The binder covers a surface of β-strands and flanking loops on large ribosomal subunit protein eL33 from the Asgard group. The strands offer valine, threonine and leucine side chains, while the loops bring arginines, asparagines and glycines.

Target sequence: MSNNEVLKGRKGVVTSYRRGKHKQHTNQVLLKFNEIDSRSAASTLIGRRVQWTSPKGNGIQGKIVGLHGNNGVVRASFRRNLPGQAIGTGVKLK

The starting binder is an antibody Fv: VH: QVQLQESGPGLVKPSETLSLTCAVSGYSISSFAASGWIRQPPGKGLEWIGSIFQLGITLYNPSLKSRVTISVDTSKNQFSLKLSSVTAADTAVYYCAGLLRGERKLQNWGQGTLVTVSS VL: QSVLTQPPSVSAAPGQKVTISCSGSSSNIGGYYVSWYQQLPGTAPKRLIYDDNKRASGIPDRFSGSKSGTSATLGITGLQTGDEADYYCGTLDSSGSWVFGGGTKLEIK

Predicted starting complex, target first:
Amino acid sequence: MSNNEVLKGRKGVVTSYRRGKHKQHTNQVLLKFNEIDSRSAASTLIGRRVQWTSPKGNGIQGKIVGLHGNNGVVRASFRRNLPGQAIGTGVKLK
Amino acid sequence: QVQLQESGPGLVKPSETLSLTCAVSGYSISSFAASGWIRQPPGKGLEWIGSIFQLGITLYNPSLKSRVTISVDTSKNQFSLKLSSVTAADTAVYYCAGLLRGERKLQNWGQGTLVTVSS
Amino acid sequence: QSVLTQPPSVSAAPGQKVTISCSGSSSNIGGYYVSWYQQLPGTAPKRLIYDDNKRASGIPDRFSGSKSGTSATLGITGLQTGDEADYYCGTLDSSGSWVFGGGTKLEIK
């Protein structure tokens, strides 16, 4: 079974917002996905698309652009800023 | 008014499992953005143990993660900590805390409970 | 060793002002929002500042927070004897972990 097929639809959560030093907007957030618990496992997620879904069902798409730390956390860049209260809300891998 | 209260044994023997429960009142635990545990050894600083988010997704302090389990019981409006294979170094005041969704400035902590690891 | 470095102690007279520093790196303070906590003797920590510079509910404006690069600063003006406490900086890091500074004891002399 390919790694891609195992990962499709994997559930994750927004754990924090990234704050850039320039202070212009950042649409980057940290995500933690279920059963992705190491840096090596998280590296397989680089380049994959993700979707955050609002309570109303509207989606915002993003892309995994980096790794953070050794616990499987990844950094994602979304097409638009997520709402300010998105911490703790769900995302899915595409 | 949101209140968090830790409970569990105050004395645990070395090599055993430390088990604590955080009871939440005045707010539904399923509505927290995150629920977590922090500890403080006597006379020392704060150490984050771990957090649990929606969908049962957890993050643990890397130095503890092989020994830590955090879980939620929504029917009892409680969350818990289990720390296995304890030693004297795990003696600390243990705090539970919750981050309320929709109110980033509101972070509620319990009063803390001392757990001593001793024979 | 704490990832976030704070001075072990600071002191000042009543009515004066102090700052407490918190030095980190691009993987924590430089990239994430900083909070500041007050811990009075025998009590649980209380959050004073969140999002680098915003006061938590009920915190008087003589407490302030700021950040420059990878360093954060808590400012306290009009010092009162009730401010004698331990102060901690805290932030999420790049793994989503919470990290705290080692704490600074504020003595009011």

Every structure and binding verdict here comes from computation, not from experiment. Binder residues carry H: for the heavy chain or L: for the light chain, and target residues have no prefix. Numbering runs sequentially along each chain rather than following an antibody scheme. Each design is built on the running best and compared with it.

## Design 1: Three loops

Problem: H:L55 rests against K11, L:Y32 lies on R18 and L30, and L:L92 grazes T15 and S16. What do H:L55->G, L:Y32->M and L:L92->I do together?

Solution: Predicted affinity rises, and this becomes the running best. H:G55 gives up K11, L:M32 keeps both partners and adds H68, and L:I92 brushes S16, L30 and H68. Flexible methionine may fit this patch better than a ring, though the credit cannot be divided.

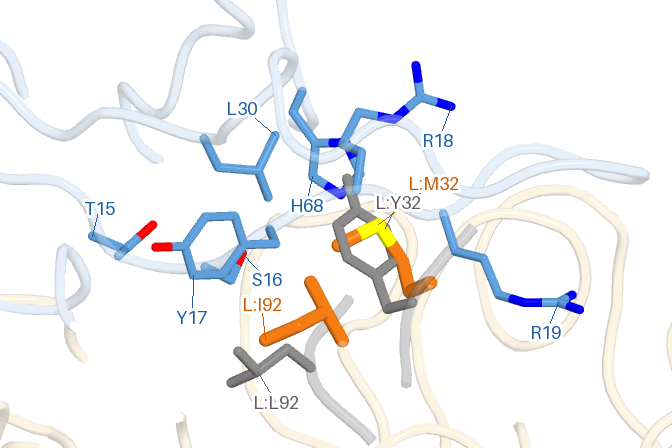
L:Y32->M and L:L92->I near R18, L30 and H68, with old side chains gray, new ones orange and target residues blue. Here and below, any dashes link polar atoms that lie close in one sampled model; the text follows the consensus of the predictions, so the two can differ.

## Design 2: Around R19

Problem: H:Q54 contacts G88 and T89, L:Y33 lies against Y17 and R19, and L:D52 forms a salt bridge with R19. How do H:Q54->G, L:Y33->K and L:D52->G fare?

Solution: Computed binding goes down sharply, and the complex cannot be modelled reliably. Placing lysine beside R19 while removing an acid probably creates repulsion, on top of the lost packing.

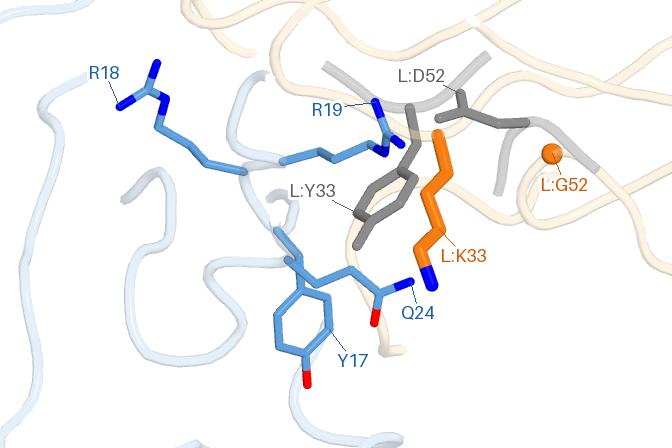
L:Y33->K and L:D52->G near Y17 and R19, overlaid on the earlier pose.

## Design 3: Near V73 and G69

Problem: H:L59 sits against K32 and V73, and L:S94 makes a backbone-to-backbone hydrogen bond with G69. What follows from H:L59->H and L:S94->I?

Solution: This is expected to be a much weaker binder, with no dependable placement on the target. Histidine may be too polar for the leucine's site, or branched isoleucine may crowd the light-chain loop.

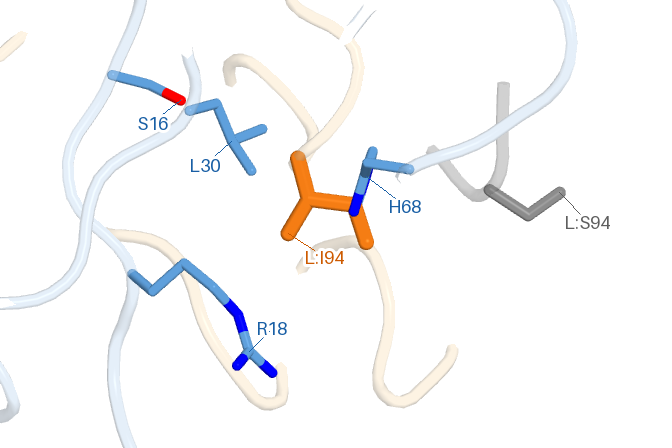
L:S94->I near L30 and H68, overlaid on the earlier pose.

## Design 4: Small residues

Problem: H:A33 touches I87, L:S95 skims the loop from H68 to N71, and L:G96 grazes H68 and V73. What happens with H:A33->G, L:S95->T and L:G96->L?

Solution: Predicted affinity falls steeply. No trustworthy pose emerges, so lost packing on I87 and crowding by the leucine are only possible explanations.

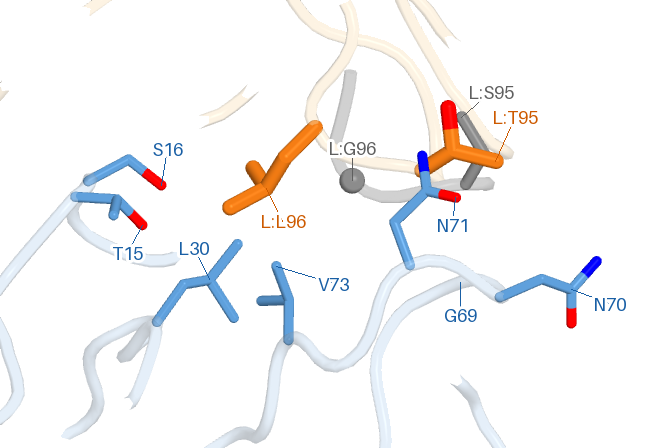
L:S95->T and L:G96->L near G69, N70, N71 and V73.

## Design 5: Two aspartates

Problem: H:F53 covers V13 and T15, while H:T58 just reaches K32. How does the target receive H:F53->D and H:T58->D?

Solution: The pair is expected to hurt badly, and the binder's position becomes uncertain. Aspartate is costly to strip of water and probably cannot replace a ring on nonpolar strand surface.

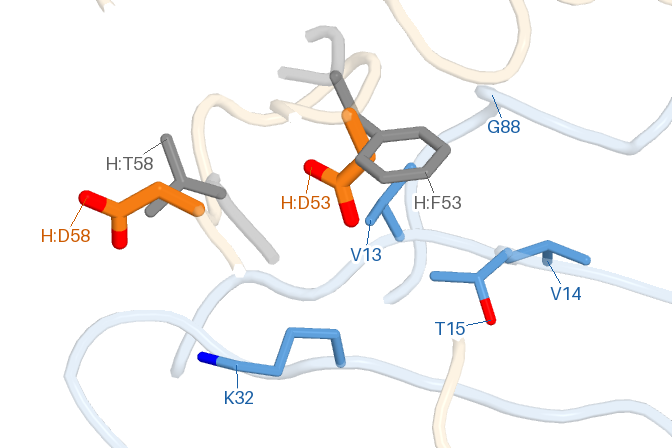
H:F53->D and H:T58->D near V13, T15 and K32, overlaid on the earlier pose.

## Design 6: The CDR-L3 serines

Problem: L:S94 bonds to G69 through its backbone, and L:S95 only skims that target loop. What do L:S94->G and L:S95->N bring?

Solution: Computed binding goes up, and both mutations are carried forward. L:G94 keeps the G69 bond, L:N95 hydrogen-bonds to the backbone of N70, and elsewhere H:Q54 gains a bond to the backbone of G88. Asparagine reaches farther than serine, and a neighboring glycine may help it settle.

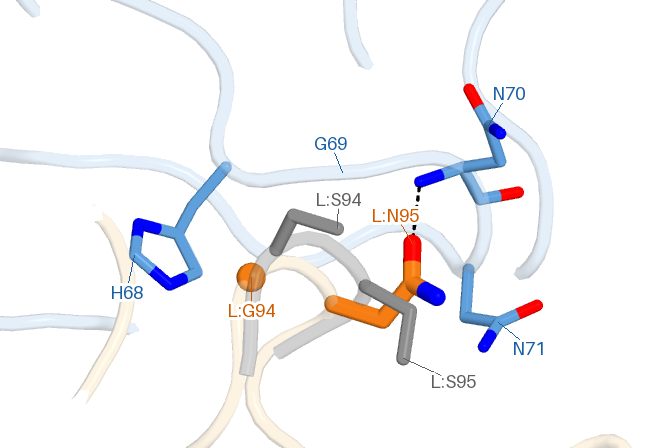
L:S94->G and L:S95->N beside H68, G69, N70 and N71.

## Design 7: Valine and leucine

Problem: H:Q54 now bonds to G88 and leans on T89, while L:G96 lightly touches H68 and V73. What is the effect of H:Q54->V with L:G96->L?

Solution: They are expected to reduce affinity greatly. H:V54 has no side-chain group to bond with and only grazes V13 and G88. L:L96 does pack against H68 and V73, but the bond from L:N95 to N70 disappears, suggesting that the added bulk shifts the loop.

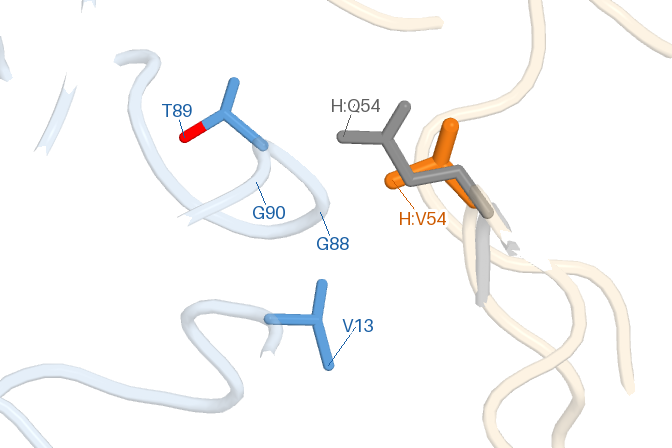
H:Q54->V near V13, G88 and T89.

## Design 8: Two acidic residues

Problem: H:E103 has no lasting target contact, and L:D52 holds its salt bridge to R19. Where do H:E103->P and L:D52->I lead?

Solution: The result is expected to be a stronger binder and becomes the running best. H:P103 brushes Q85, and L:I52 packs against R19. New hydrogen bonds join H:K105 to the backbone of G84, and both L:K67 and the L:M32 backbone to the backbone of R19. The close approach of like charges between L:K67 and R19 also ends. Together these changes apparently outweigh the salt bridge.

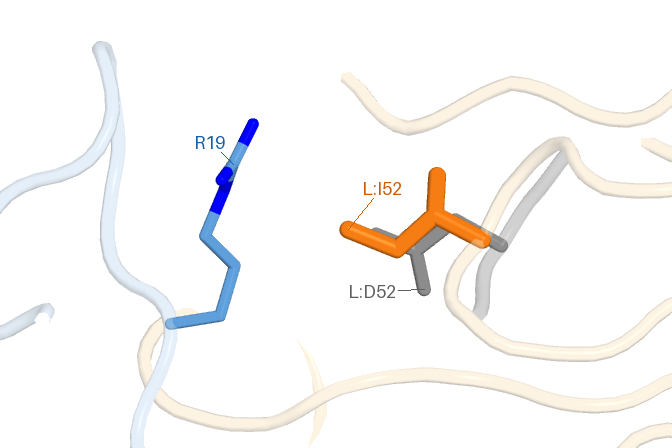
L:D52->I beside R19.

## Design 9: The CDR-H3 turn

Problem: H:G102 and H:P103 each make only faint contact with Q85. What comes of H:G102->I and H:P103->I?

Solution: Predicted affinity falls. H:I102 still only grazes Q85, H:I103 has no stable partner, and H:K105 loses its bond to G84. Glycine and proline may shape the turn that positions this lysine.

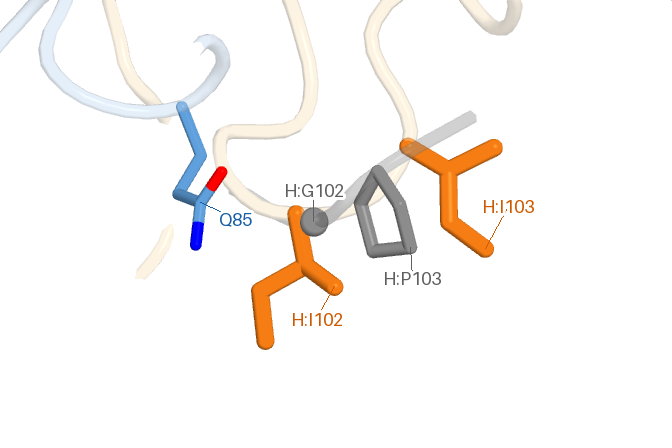
H:G102->I and H:P103->I near Q85.

## Design 10: Tyrosines in CDR-H2

Problem: H:Q54 engages G88 and T89, H:I57 nestles among G12, V13, K32 and N34, and H:G102 brushes Q85. How do H:Q54->Y, H:I57->Y and H:G102->N perform?

Solution: Computed binding goes far down, leaving no credible pose. The rings may be too large for the space over the strands, although the CDR-H3 mutation could also contribute.

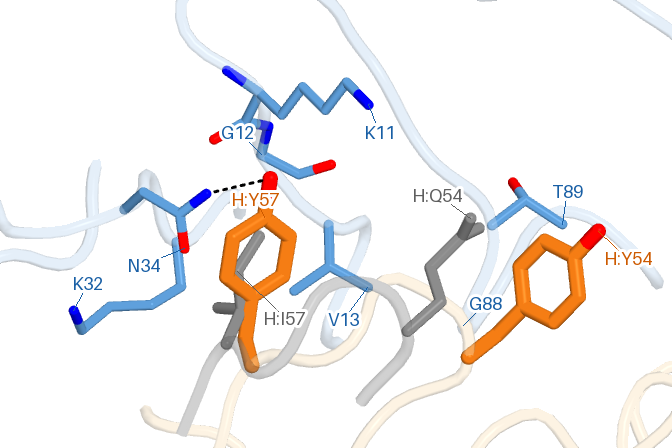
H:Q54->Y and H:I57->Y near V13, K32, N34 and T89.

## Design 11: Near R18 and S16

Problem: L:M32 lies on R18 and L30 and pairs backbones with R19, while L:I92 now packs against S16. What about L:M32->D with L:I92->L?

Solution: A far weaker binder is expected, and its docking is unresolved. Despite the nearby arginines, aspartate probably suits this site poorly because it cannot cover L30 as methionine or tyrosine does.

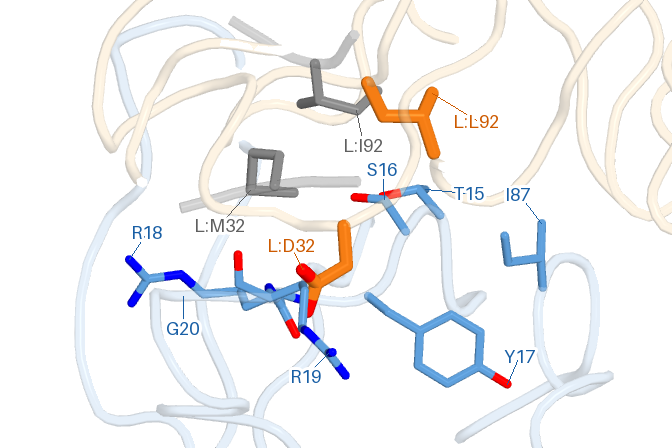
L:M32->D and L:I92->L near S16, R18 and R19, overlaid on the earlier pose.

## Design 12: Near R19 and N70

Problem: L:G31 pairs backbones with R19, and L:N95 bonds to the backbone of N70. What do L:G31->D and L:N95->V change?

Solution: They are expected to hurt. L:D31 keeps the R19 bond and adds packing and a salt bridge with R18, but L:V95 loses steady contact. The bonds from H:R101 to G88, H:K105 to G84 and L:M32 to R19 also vanish. One new charge pair seemingly cannot repay these losses.

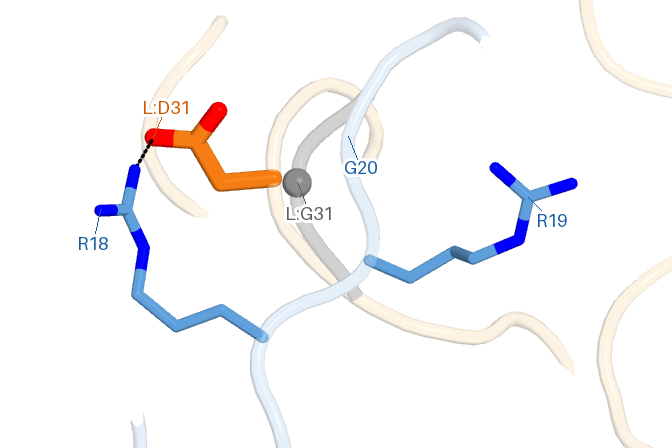
L:G31->D beside R18, R19 and G20.

## Design 13: Beside K32

Problem: H:T58 grazes K32, and H:L59 rests on T15, K32 and V73. How do H:T58->D and H:L59->Q compare?

Solution: Computed binding goes down. H:D58 forms no salt bridge with K32, H:Q59 merely skims T15 and V73, and H:K65 loses its bond to the backbone of D37. This patch likely prefers leucine's hydrocarbon to an amide.

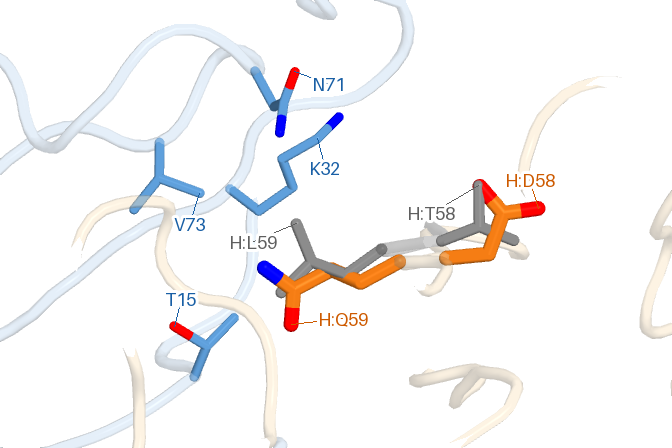
H:T58->D and H:L59->Q near T15, K32 and V73.

## Design 14: Larger side chains

Problem: H:L59 covers that same patch, H:G102 brushes Q85, and L:G94 pairs backbones with G69. What results from H:L59->Y, H:G102->T and L:G94->I?

Solution: Predicted affinity falls a long way, and no reliable complex is found. Crowding is plausible, but as in design 3, H:59 and L:94 change together, so neither can be singled out.

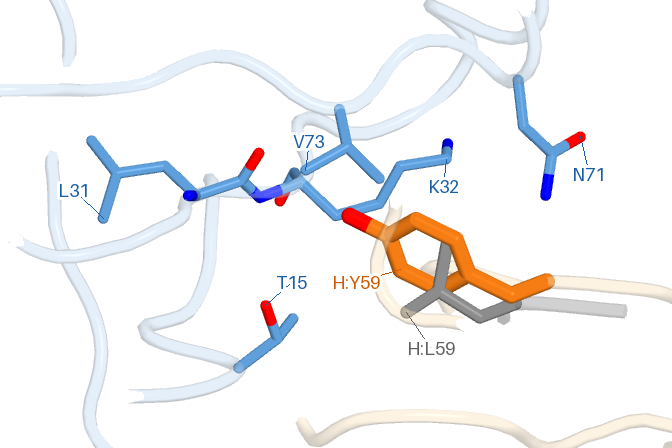
H:L59->Y near T15, K32 and V73, overlaid on the earlier pose.

## Design 15: Near Y17 and S16

Problem: L:Y33 lies against Y17 and R19, and L:I92 against S16. What do L:Y33->G and L:I92->L do?

Solution: The pair is expected to reduce affinity. L:G33 scarcely reaches R19, and L:L92 only brushes S16, L30 and H68. L:N95 gains a bond to N70, but H:Q54 loses its bond to G88 and L:M32 its bond to R19. The tyrosine ring may help hold the R19 loop in place.

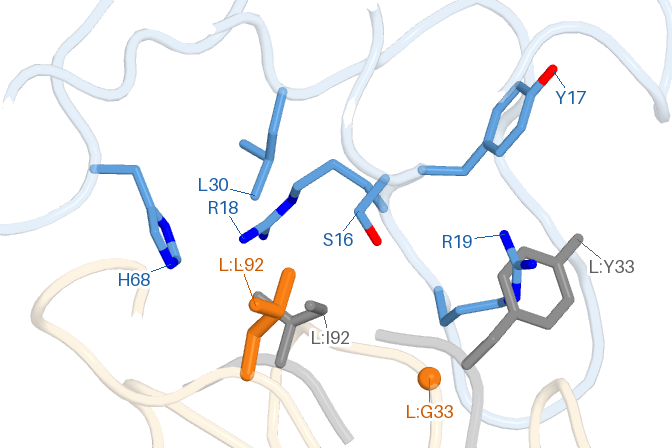
L:Y33->G and L:I92->L near S16, Y17 and R19.

## Design 16: Two heavy-chain rings

Problem: H:F53 covers V13 and T15, and H:P103 lightly meets Q85. What follows from H:F53->L and H:P103->N?

Solution: This is expected to be a much weaker binder, without a well-defined pose. Leucine is nonpolar but may lack the ring's broad face, and losing proline may loosen CDR-H3.

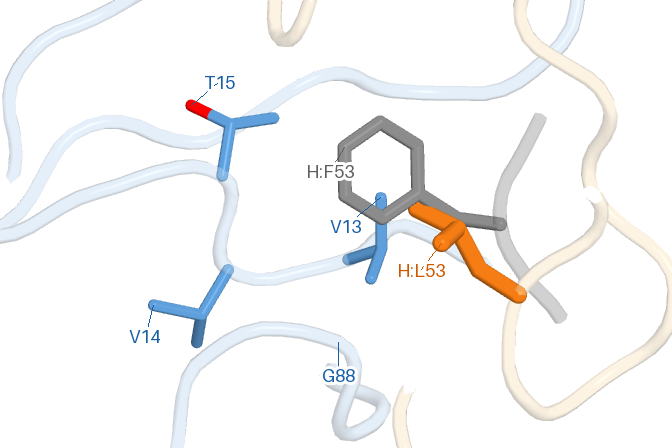
H:F53->L near V13 and T15.

## Design 17: Behind the contact surface

Problem: Neither H:S35 in CDR-H1 nor L:W98 in CDR-L3 touches the target consistently. What is the effect of H:S35->L and L:W98->T?

Solution: They are expected to enhance affinity, and both join the running best. Neither new residue makes steady target contact, while the H:Q54 bond to G88 and the L:I92 packing on S16 are lost. The contacts do not explain the gain, though repacking beneath the loops is one possibility.

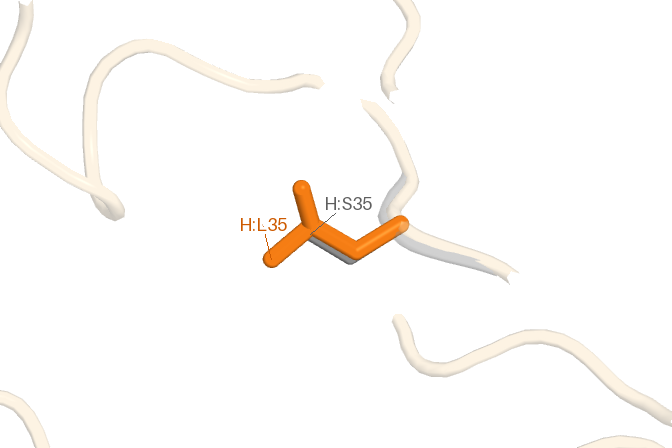
H:S35->L, with no target residue close enough to draw.

## Design 18: Along CDR-L3

Problem: L:I92 now grazes S16 and L30, and L:G94 retains its backbone bond to G69. How do L:I92->L and L:G94->P fare?

Solution: Computed binding goes down sharply. Both positions keep their contacts, and H:Q54 and L:M32 even gain packing on T89 and H68, respectively. The contacts leave the drop unexplained, but proline might strain the loop.

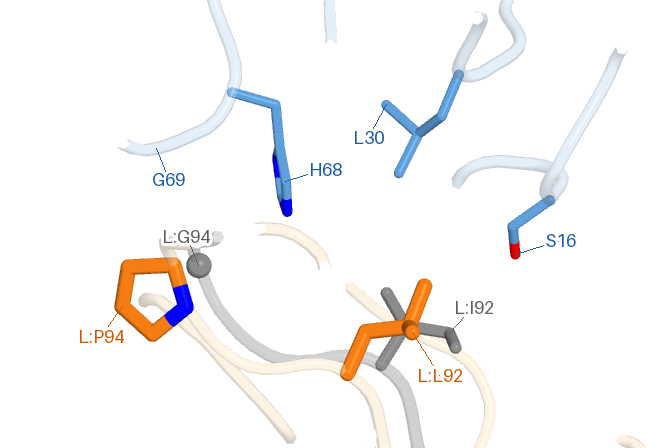
L:I92->L and L:G94->P near S16, L30, H68 and G69.

## What the target wants

The overall best is design 17: VH: QVQLQESGPGLVKPSETLSLTCAVSGYSISSFAALGWIRQPPGKGLEWIGSIFQGGITLYNPSLKSRVTISVDTSKNQFSLKLSSVTAADTAVYYCAGLLRGPRKLQNWGQGTLVTVSS VL: QSVLTQPPSVSAAPGQKVTISCSGSSSNIGGMYVSWYQQLPGTAPKRLIYDINKRASGIPDRFSGSKSGTSATLGITGLQTGDEADYYCGTIDGNGSTVFGGGTKLEIK

It carries H:S35->L, H:L55->G, H:E103->P, L:Y32->M, L:D52->I, L:L92->I, L:S94->G, L:S95->N and L:W98->T. Its interface is modelled with confidence, and it is expected to be a far stronger binder than the start.

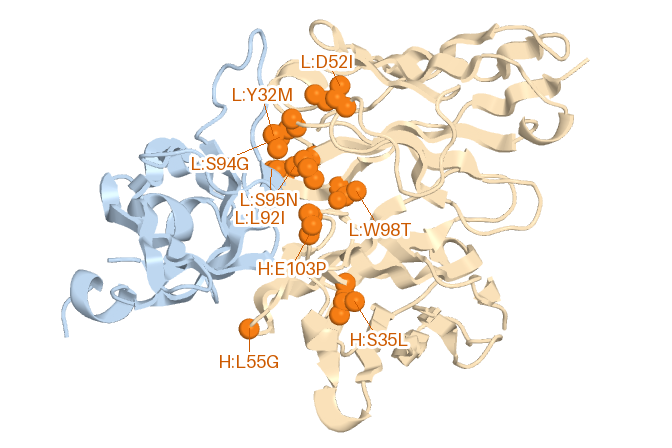
The final complex, with the target pale blue, the binder pale orange and side chains that differ from the start as orange spheres.

Because mutations always come in groups, preferences at single positions are inferences. Over the strands, the predictions favor fitted nonpolar side chains: aromatic H:F53 on V13 and T15, aliphatic H:I57 by V13 and K32, and H:L59 on K32 and V73. Around R18 and R19, they favor packing by flexible L:M32 and aromatic L:Y33, with no need for an acid at L:52.

They also favor hydrogen bonds to the target's backbone: L:G31, L:M32 and L:K67 to R19, L:G94 to G69, L:N95 to N70, H:K65 to D37, H:R101 to G88 and H:K105 to G84. Small residues at L:94 and L:96, isoleucine at L:92, and the H:G102 and H:P103 turn appear to support this arrangement.

The predictions argue against charges on the nonpolar contacts, removal of the H:F53 or L:Y33 ring, bulk at the CDR-H3 and CDR-L3 glycines, and salt bridges gained at the cost of bonds to the target's backbone.